Designing a nanobody against an Acinetobacter SH3 domain-containing protein

The target is an SH3 domain-containing protein from an unclassified Acinetobacter, possibly just one domain of it: MKNLIGGLFAVLCLSALTAHANAQSCPALNAQASQRSAVYQPRLSFQVAGQKGFRTYFYTAPSEQCRQKNLFLIPKDSVTAYEEISIGNQAWISVMYVQNSGSTVEGWMKKKDFKQTGKAGF

The starting nanobody, numbered sequentially like the target, is: QVQLQESGGGSVQAGGSLKLSCAASGRPFSLLSIGWFRQAPGQDREFVATISRSGSTNYADSVKGRFTISRDNAKNTGYLQMNSLKPEDTAVYYCAAAYFLPVNSEEDYVYWGQGTQVTVSS

A model of the two together, with the target as the first chain:
Amino acid sequence: MKNLIGGLFAVLCLSALTAHANAQSCPALNAQASQRSAVYQPRLSFQVAGQKGFRTYFYTAPSEQCRQKNLFLIPKDSVTAYEEISIGNQAWISVMYVQNSGSTVEGWMKKKDFKQTGKAGF
Amino acid sequence: QVQLQESGGGSVQAGGSLKLSCAASGRPFSLLSIGWFRQAPGQDREFVATISRSGSTNYADSVKGRFTISRDNAKNTGYLQMNSLKPEDTAVYYCAAAYFLPVNSEEDYVYWGQGTQVTVSS
């Protein structure tokens, strides 16, 4: 009697017709965050905290992968904050900054880099 | 979950005016950028105008100087004032909304109204 030990390689070729959303885009992450955020009513004023040379960056969504490479603020820069969200241990604020030219920049920024100022005490 | 409802469409003679409204519900309107798009029969939907949550505006060249986009956050409503209307402005007009990253591309808008017909006769 021969013992037949067949090693069967089951190659499961899964034809994944799945709509994989594993790599969510930054616009999608922003929309998800804004749907769940706590809204500031009225809007709040924040100022960048820290010492000379510190930089805090804009993000297009509250996720490290969405950081804008060369877009940052420095201590004493002020922003208007619209909303906040906590994701994991990180709090984020969605803000607007007015440049000296009068043009605006908007994005998510890390709340820990700011202190609340101005009418924010209302 | 934002719902948008357009109103103010109708028929007008060339040179006339119409004001479209876009009422929003669900999330606070103050977080949204509002866009207007239009689609004529047999054509692709085209960008008309956008207003950011901070009030910055942008217009398609074909409507610049004739159309004015605005918003009233207290009424949760965006507006499109259309002056000096031409027969080529005849289209279904759509209100759209995005969370604060407004661009001129329709794919960046998350929420859409059902559309309102504008007909301009010569």

Every structure and every effect on binding here comes from computed models of the complex, not from measurement.

We begin by swapping L31G in the nanobody's CDR1 and Y99V in CDR3, and predicted affinity falls sharply. L31 originally rests against the target's V39 and E83, while Y99 lies along a target helix at A31, S34 and Q35. With both side chains shortened, the model cannot place the nanobody reliably. Lost packing is a plausible cause, though we cannot divide the blame.

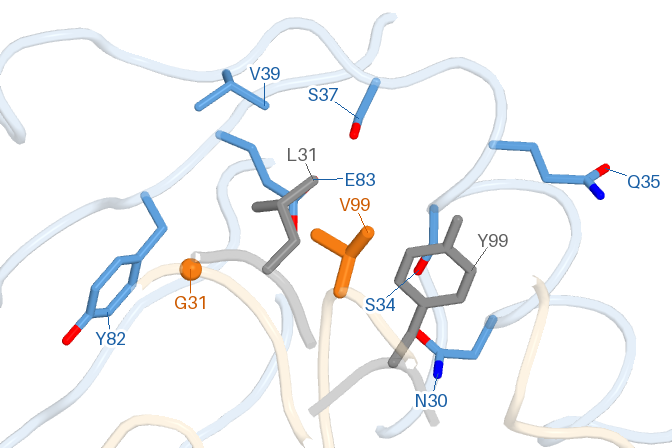
Y99V and L31G near target N30, S34, Q35, V39, Y82 and E83, with old side chains in gray, new ones in orange and target residues in blue. These views use one predicted model apiece and draw its polar contacts as dashes; the description keeps to bonds found in a majority of the models.

Next we return to the start and try R27I with F100Y, for a large predicted loss. The nanobody's R27, in CDR1, hydrogen-bonds to the backbone of target S34, Q35 and S37, which an isoleucine side chain cannot do. F100, in CDR3, nestles among target N30, E106, G107 and W108, where an added hydroxyl might not fit. No dependable pose emerges to test either idea.

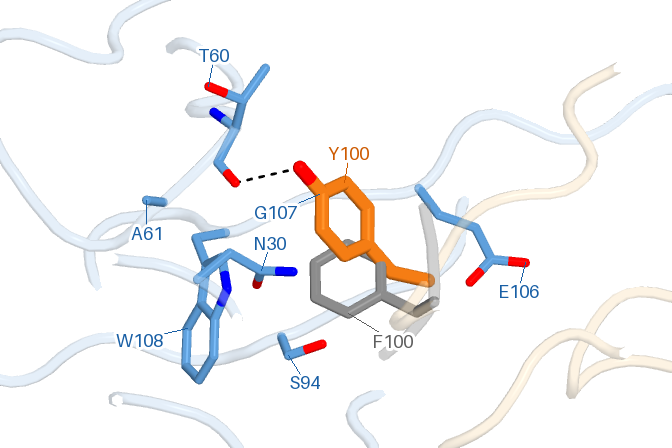
F100Y near target N30, T60, E106, G107 and W108.

Combining R27E with S54G in CDR2 is strongly disfavored by the calculation. Glutamate only grazes target Q35, as we might expect: backbone carbonyls at the end of a helix welcome a positive hydrogen-bond donor. Glycine gives up the serine's bond to target E106 and its packing against M96. The nanobody's P28 and L31 also come away from target V39, suggesting that CDR1 loosens more broadly.

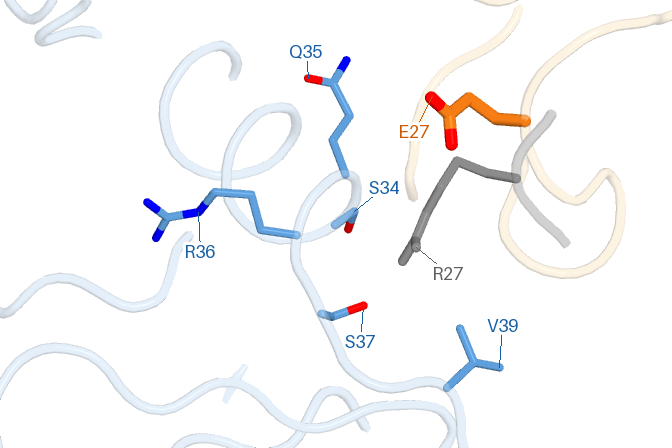
R27E beside target S34, Q35, R36, S37 and V39.

With R27L and L101R, predicted affinity decreases steeply. Leucine cannot supply arginine's hydrogen bonds, while in CDR3 a long, charged side chain replaces the leucine lying against target T60. The binding geometry becomes uncertain, and either swap could be responsible.

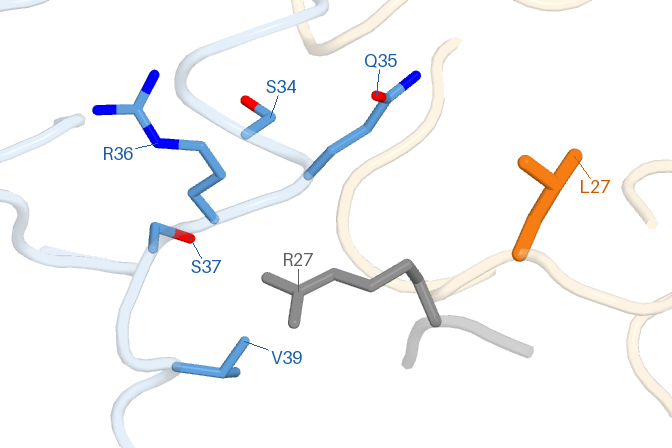
R27L beside target S34, Q35, R36, S37 and V39.

Now take S52Y and R53F in CDR2, a pair predicted to be very harmful. S52 has only a glancing contact with target E106, but R53 reaches across the target's strands, forming salt bridges with E83 and E106, bonding to S94 and packing against Y82. Phenylalanine cannot pair with those acids, and tyrosine adds bulk next door. That may be why the model finds no convincing pose.

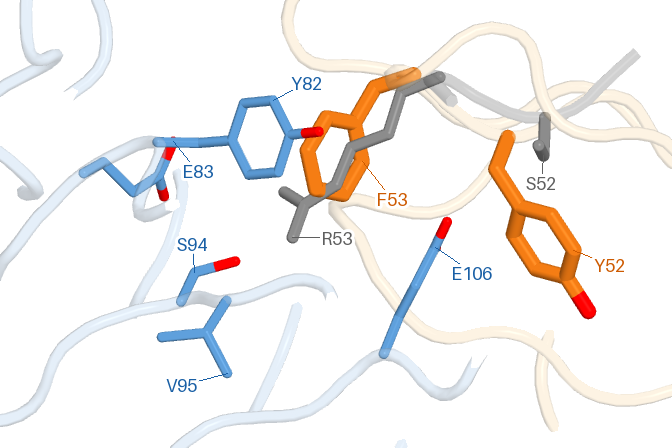
R53F and S52Y near target Y82, E83, S94, V95 and E106.

The three swaps P28M, R53S and S54N bring a large predicted loss, with no trustworthy placement. The nanobody gives up the proline that touches target V39, the serine that bonds to E106, and again the arginine between E83 and E106. The missing positive charge is a reasonable suspect, but it is not tested alone.

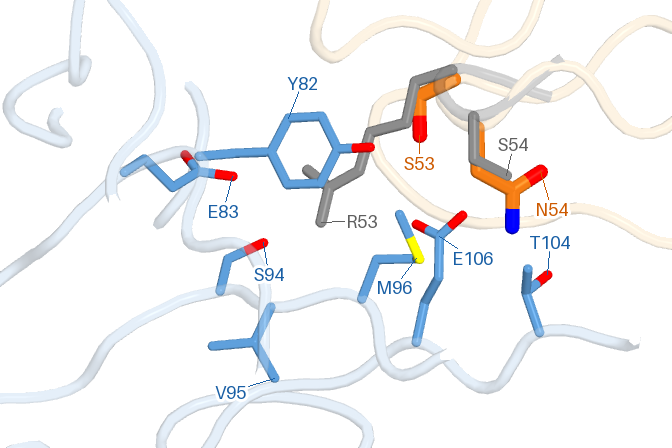
R53S and S54N, laid onto the earlier design's pose, near target Y82, E83, S94, M96 and E106.

Then come P28R in CDR1 and S56E in CDR2, and predicted affinity rises. Where proline simply touches target V39, arginine keeps that contact and adds hydrogen bonds to the backbone of S34, Q35 and S37 and to the S37 side chain. It partly takes over from the nanobody's R27, which lets go of S34 and Q35. Meanwhile E56 reaches far enough to bond with target T104, which serine hardly meets, and L31 gains packing against target Y82. Either swap or both may help, and this design becomes the current lead.

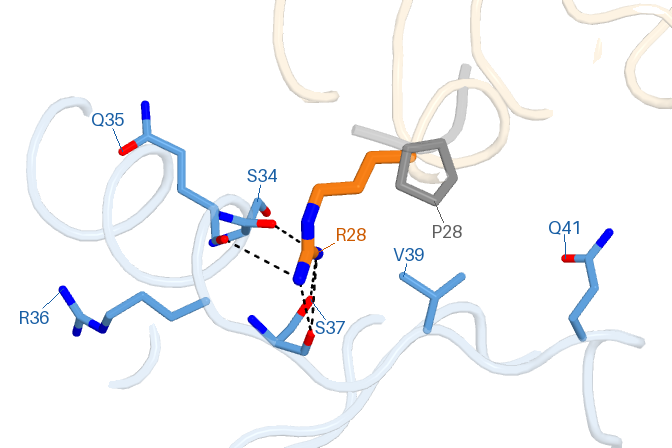
P28R beside target S34, Q35, R36, S37, V39 and Q41.

On this lead we make R28K, S54Y and F100G, and predicted affinity falls a long way. Lysine retains the arginine's contacts, and Y54 packs against target M96, T104 and E106, exchanging a hydrogen bond to E106 for one to T104. The conspicuous change is at nanobody position 100, where glycine leaves the site by target N30, G107 and W108 empty. Losing the ring probably contributes, though the other swaps may too.

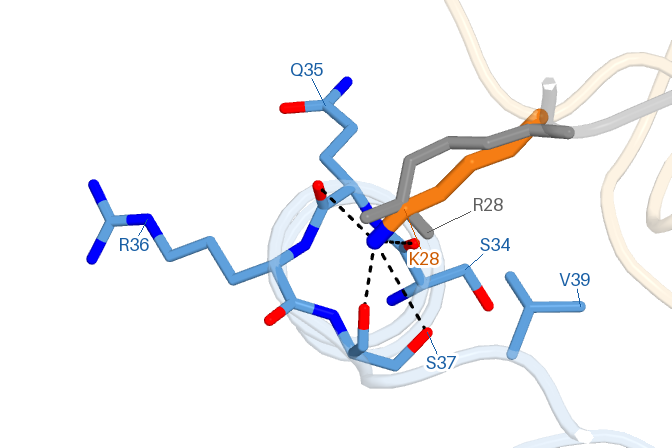
R28K beside target S34, Q35, R36, S37 and V39.

The design with S52A, Y99T and F100L is disfavored by the calculation. A52, like the serine, just brushes target E106. T99 keeps S34 and makes a backbone hydrogen bond to target N30, but loses A31 and Q35. L100 leaves the phenylalanine's site for target P27, while the nanobody's L101 moves against G107. CDR3 appears to rearrange into a poorer fit.

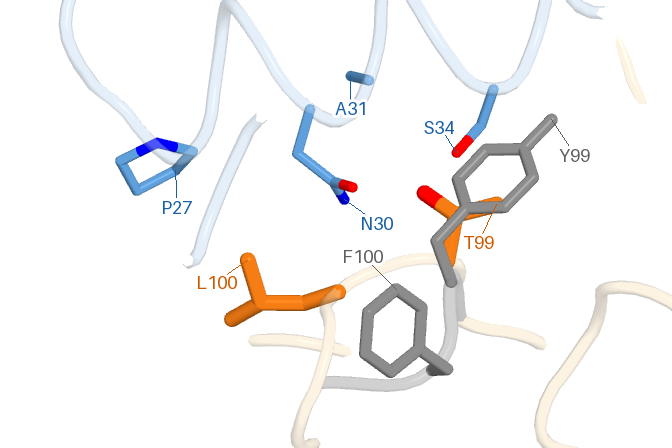
F100L and Y99T near target P27, N30, A31 and S34, with the old binder laid onto the new pose.

Trying R28K alongside S54T and L101Y gives a large predicted loss. In the current lead, R28 bonds to the end of the target helix, S54 sits by target M96 and E106, and L101 now touches target N30. The added bulk at 54 or 101 might crowd the interface, but the new pose is too uncertain to tell.

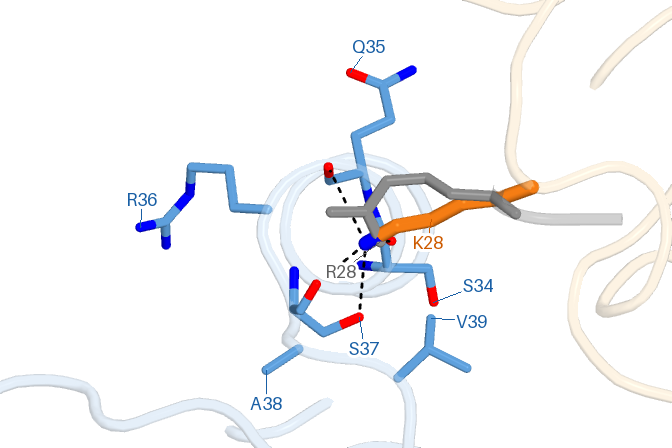
R28K beside target S34 through V39.

What about R28V with E56T? Predicted affinity decreases greatly. Valine still packs on target V39 but makes none of the arginine's hydrogen bonds, and threonine is left skimming target T104. Both polar attachments gained in the current lead disappear, which supports their joint value without telling us which matters more.

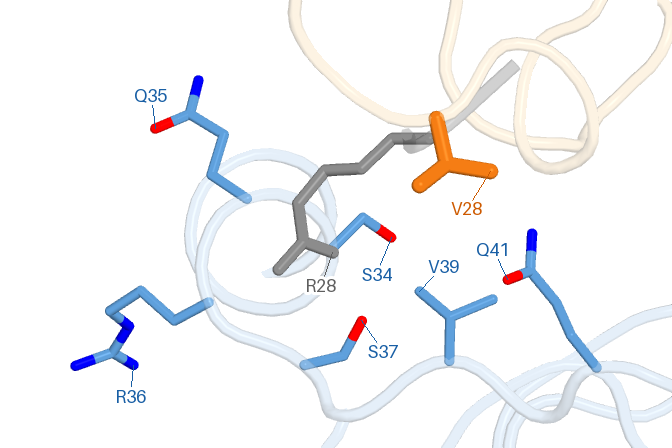
R28V beside target S34, Q35, R36, S37, V39 and Q41.

Back in CDR3, Y99I and L101P are together predicted to be harmful. Isoleucine holds target A31 and S34 but not Q35. Proline loses the leucine's contact with target N30 and finds no lasting replacement. It also restricts the backbone and has no amide hydrogen to donate, which may suit this loop poorly.

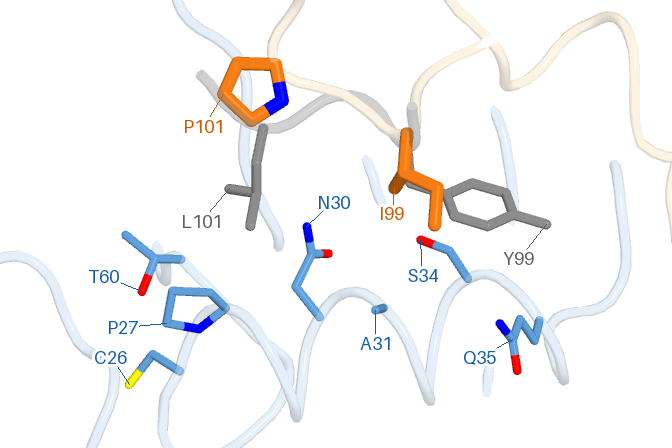
Y99I and L101P near target N30, A31, S34, Q35 and T60.

With T57I, Y99L and L101G, predicted affinity increases. Position 57, in CDR2, has no stable target contact before or after. L99 also gives up target Q35, but covers N30 as well as A31 and S34. G101 trades packing on N30 for a backbone hydrogen bond to target E106, perhaps because glycine lets the loop approach more closely. Elsewhere, the nanobody's R53 gains packing against E106, and E56 bonds to the backbone of target T104. No swap is isolated, and all three carry forward as the current lead.

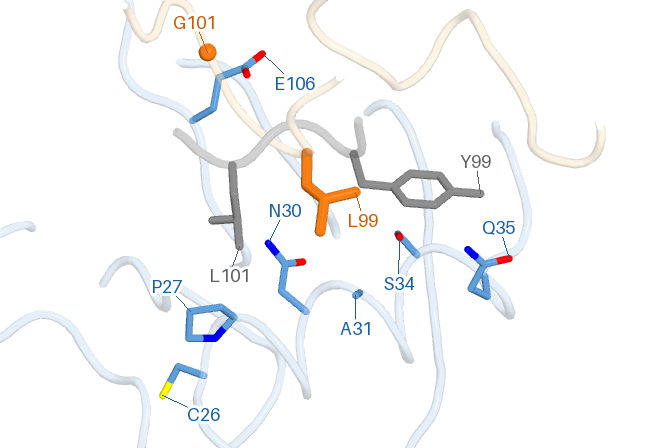
Y99L and L101G near target N30, A31, S34, Q35 and E106.

From there, R28H, L99H and F100L produce a predicted loss. H28 touches target V39 but lacks the arginine's bonds to S34 and S37, although the nanobody's R27 picks up backbone bonds to Q35 and S37. H99 bonds to target S34 and loses N30. L100 stays near the phenylalanine's site this time, gaining target T60 but missing W108. R53 also loses a backbone bond that the lead makes to target R43. The new contacts apparently do not make up for the old.

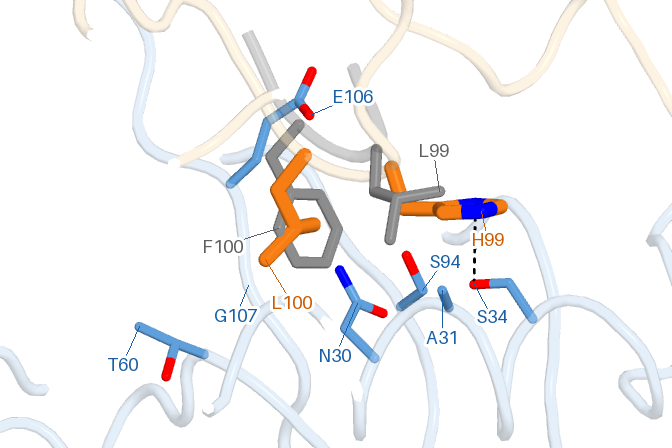
F100L and L99H near target N30, A31, S34, T60, E106 and G107.

Pairing R28K with L31M in CDR1 is strongly disfavored by the calculation. Lysine preserves the bonds to target S34 and S37 and adds packing on V39. Methionine keeps target V39 and Y82 but loses E83, and R53's backbone bond to target R43 disappears. These modest changes do not readily explain so large a drop.

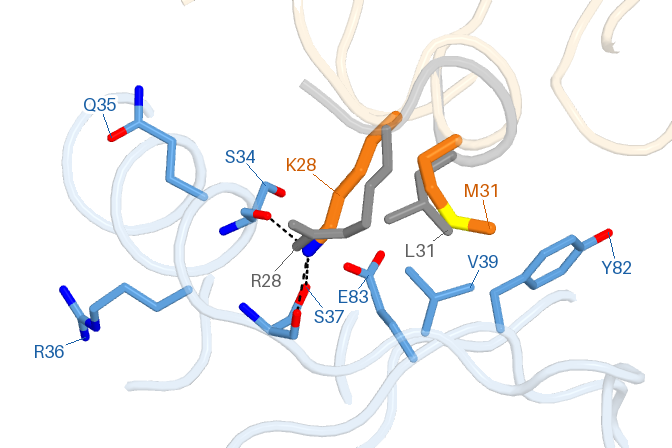
R28K and L31M near target S34, Q35, S37, V39, Y82 and E83.

The best design overall therefore carries P28R, S56E, T57I, Y99L and L101G. It has a confidently modelled interface and a large predicted gain over the start.

Its sequence is: QVQLQESGGGSVQAGGSLKLSCAASGRRFSLLSIGWFRQAPGQDREFVATISRSGEINYADSVKGRFTISRDNAKNTGYLQMNSLKPEDTAVYYCAAALFGPVNSEEDYVYWGQGTQVTVSS

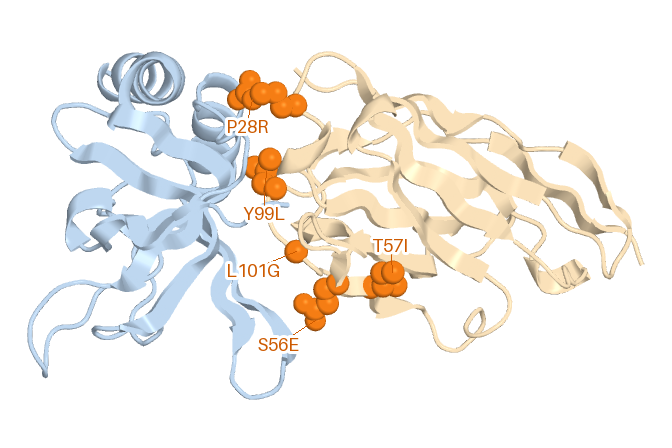
The whole final complex, with the target in pale blue, the nanobody in pale orange and the side chains that differ from the start as orange spheres.

So what does this target want? Bearing in mind that the swaps always come in groups, the predictions favor arginine at nanobody position 28, donating hydrogen bonds to target S34 and S37 at the end of the helix, and leucine at 31 against V39, Y82 and E83. Across the target's strands, they favor arginine at 53 between the acidic E83 and E106, a small serine at 54 by M96, and glutamate at 56 reaching T104. In CDR3, they favor leucine at 99 along the helix, phenylalanine at 100 against N30, E106, G107 and W108, and glycine at 101 with its backbone bonded to E106. The nanobody's unchanged Y111 adds a hydrogen bond to target Q35, while I57 has no clear role.

The predictions argue against removing the charge at 53, shrinking the side chains at 31 or 100, and putting proline or a bulky residue at 101. They disfavor every design that replaces R27, all made before R28 arrives. Even conservative swaps deserve caution: each design with lysine at 28 shows a large predicted loss, including those in which it keeps the arginine's contacts.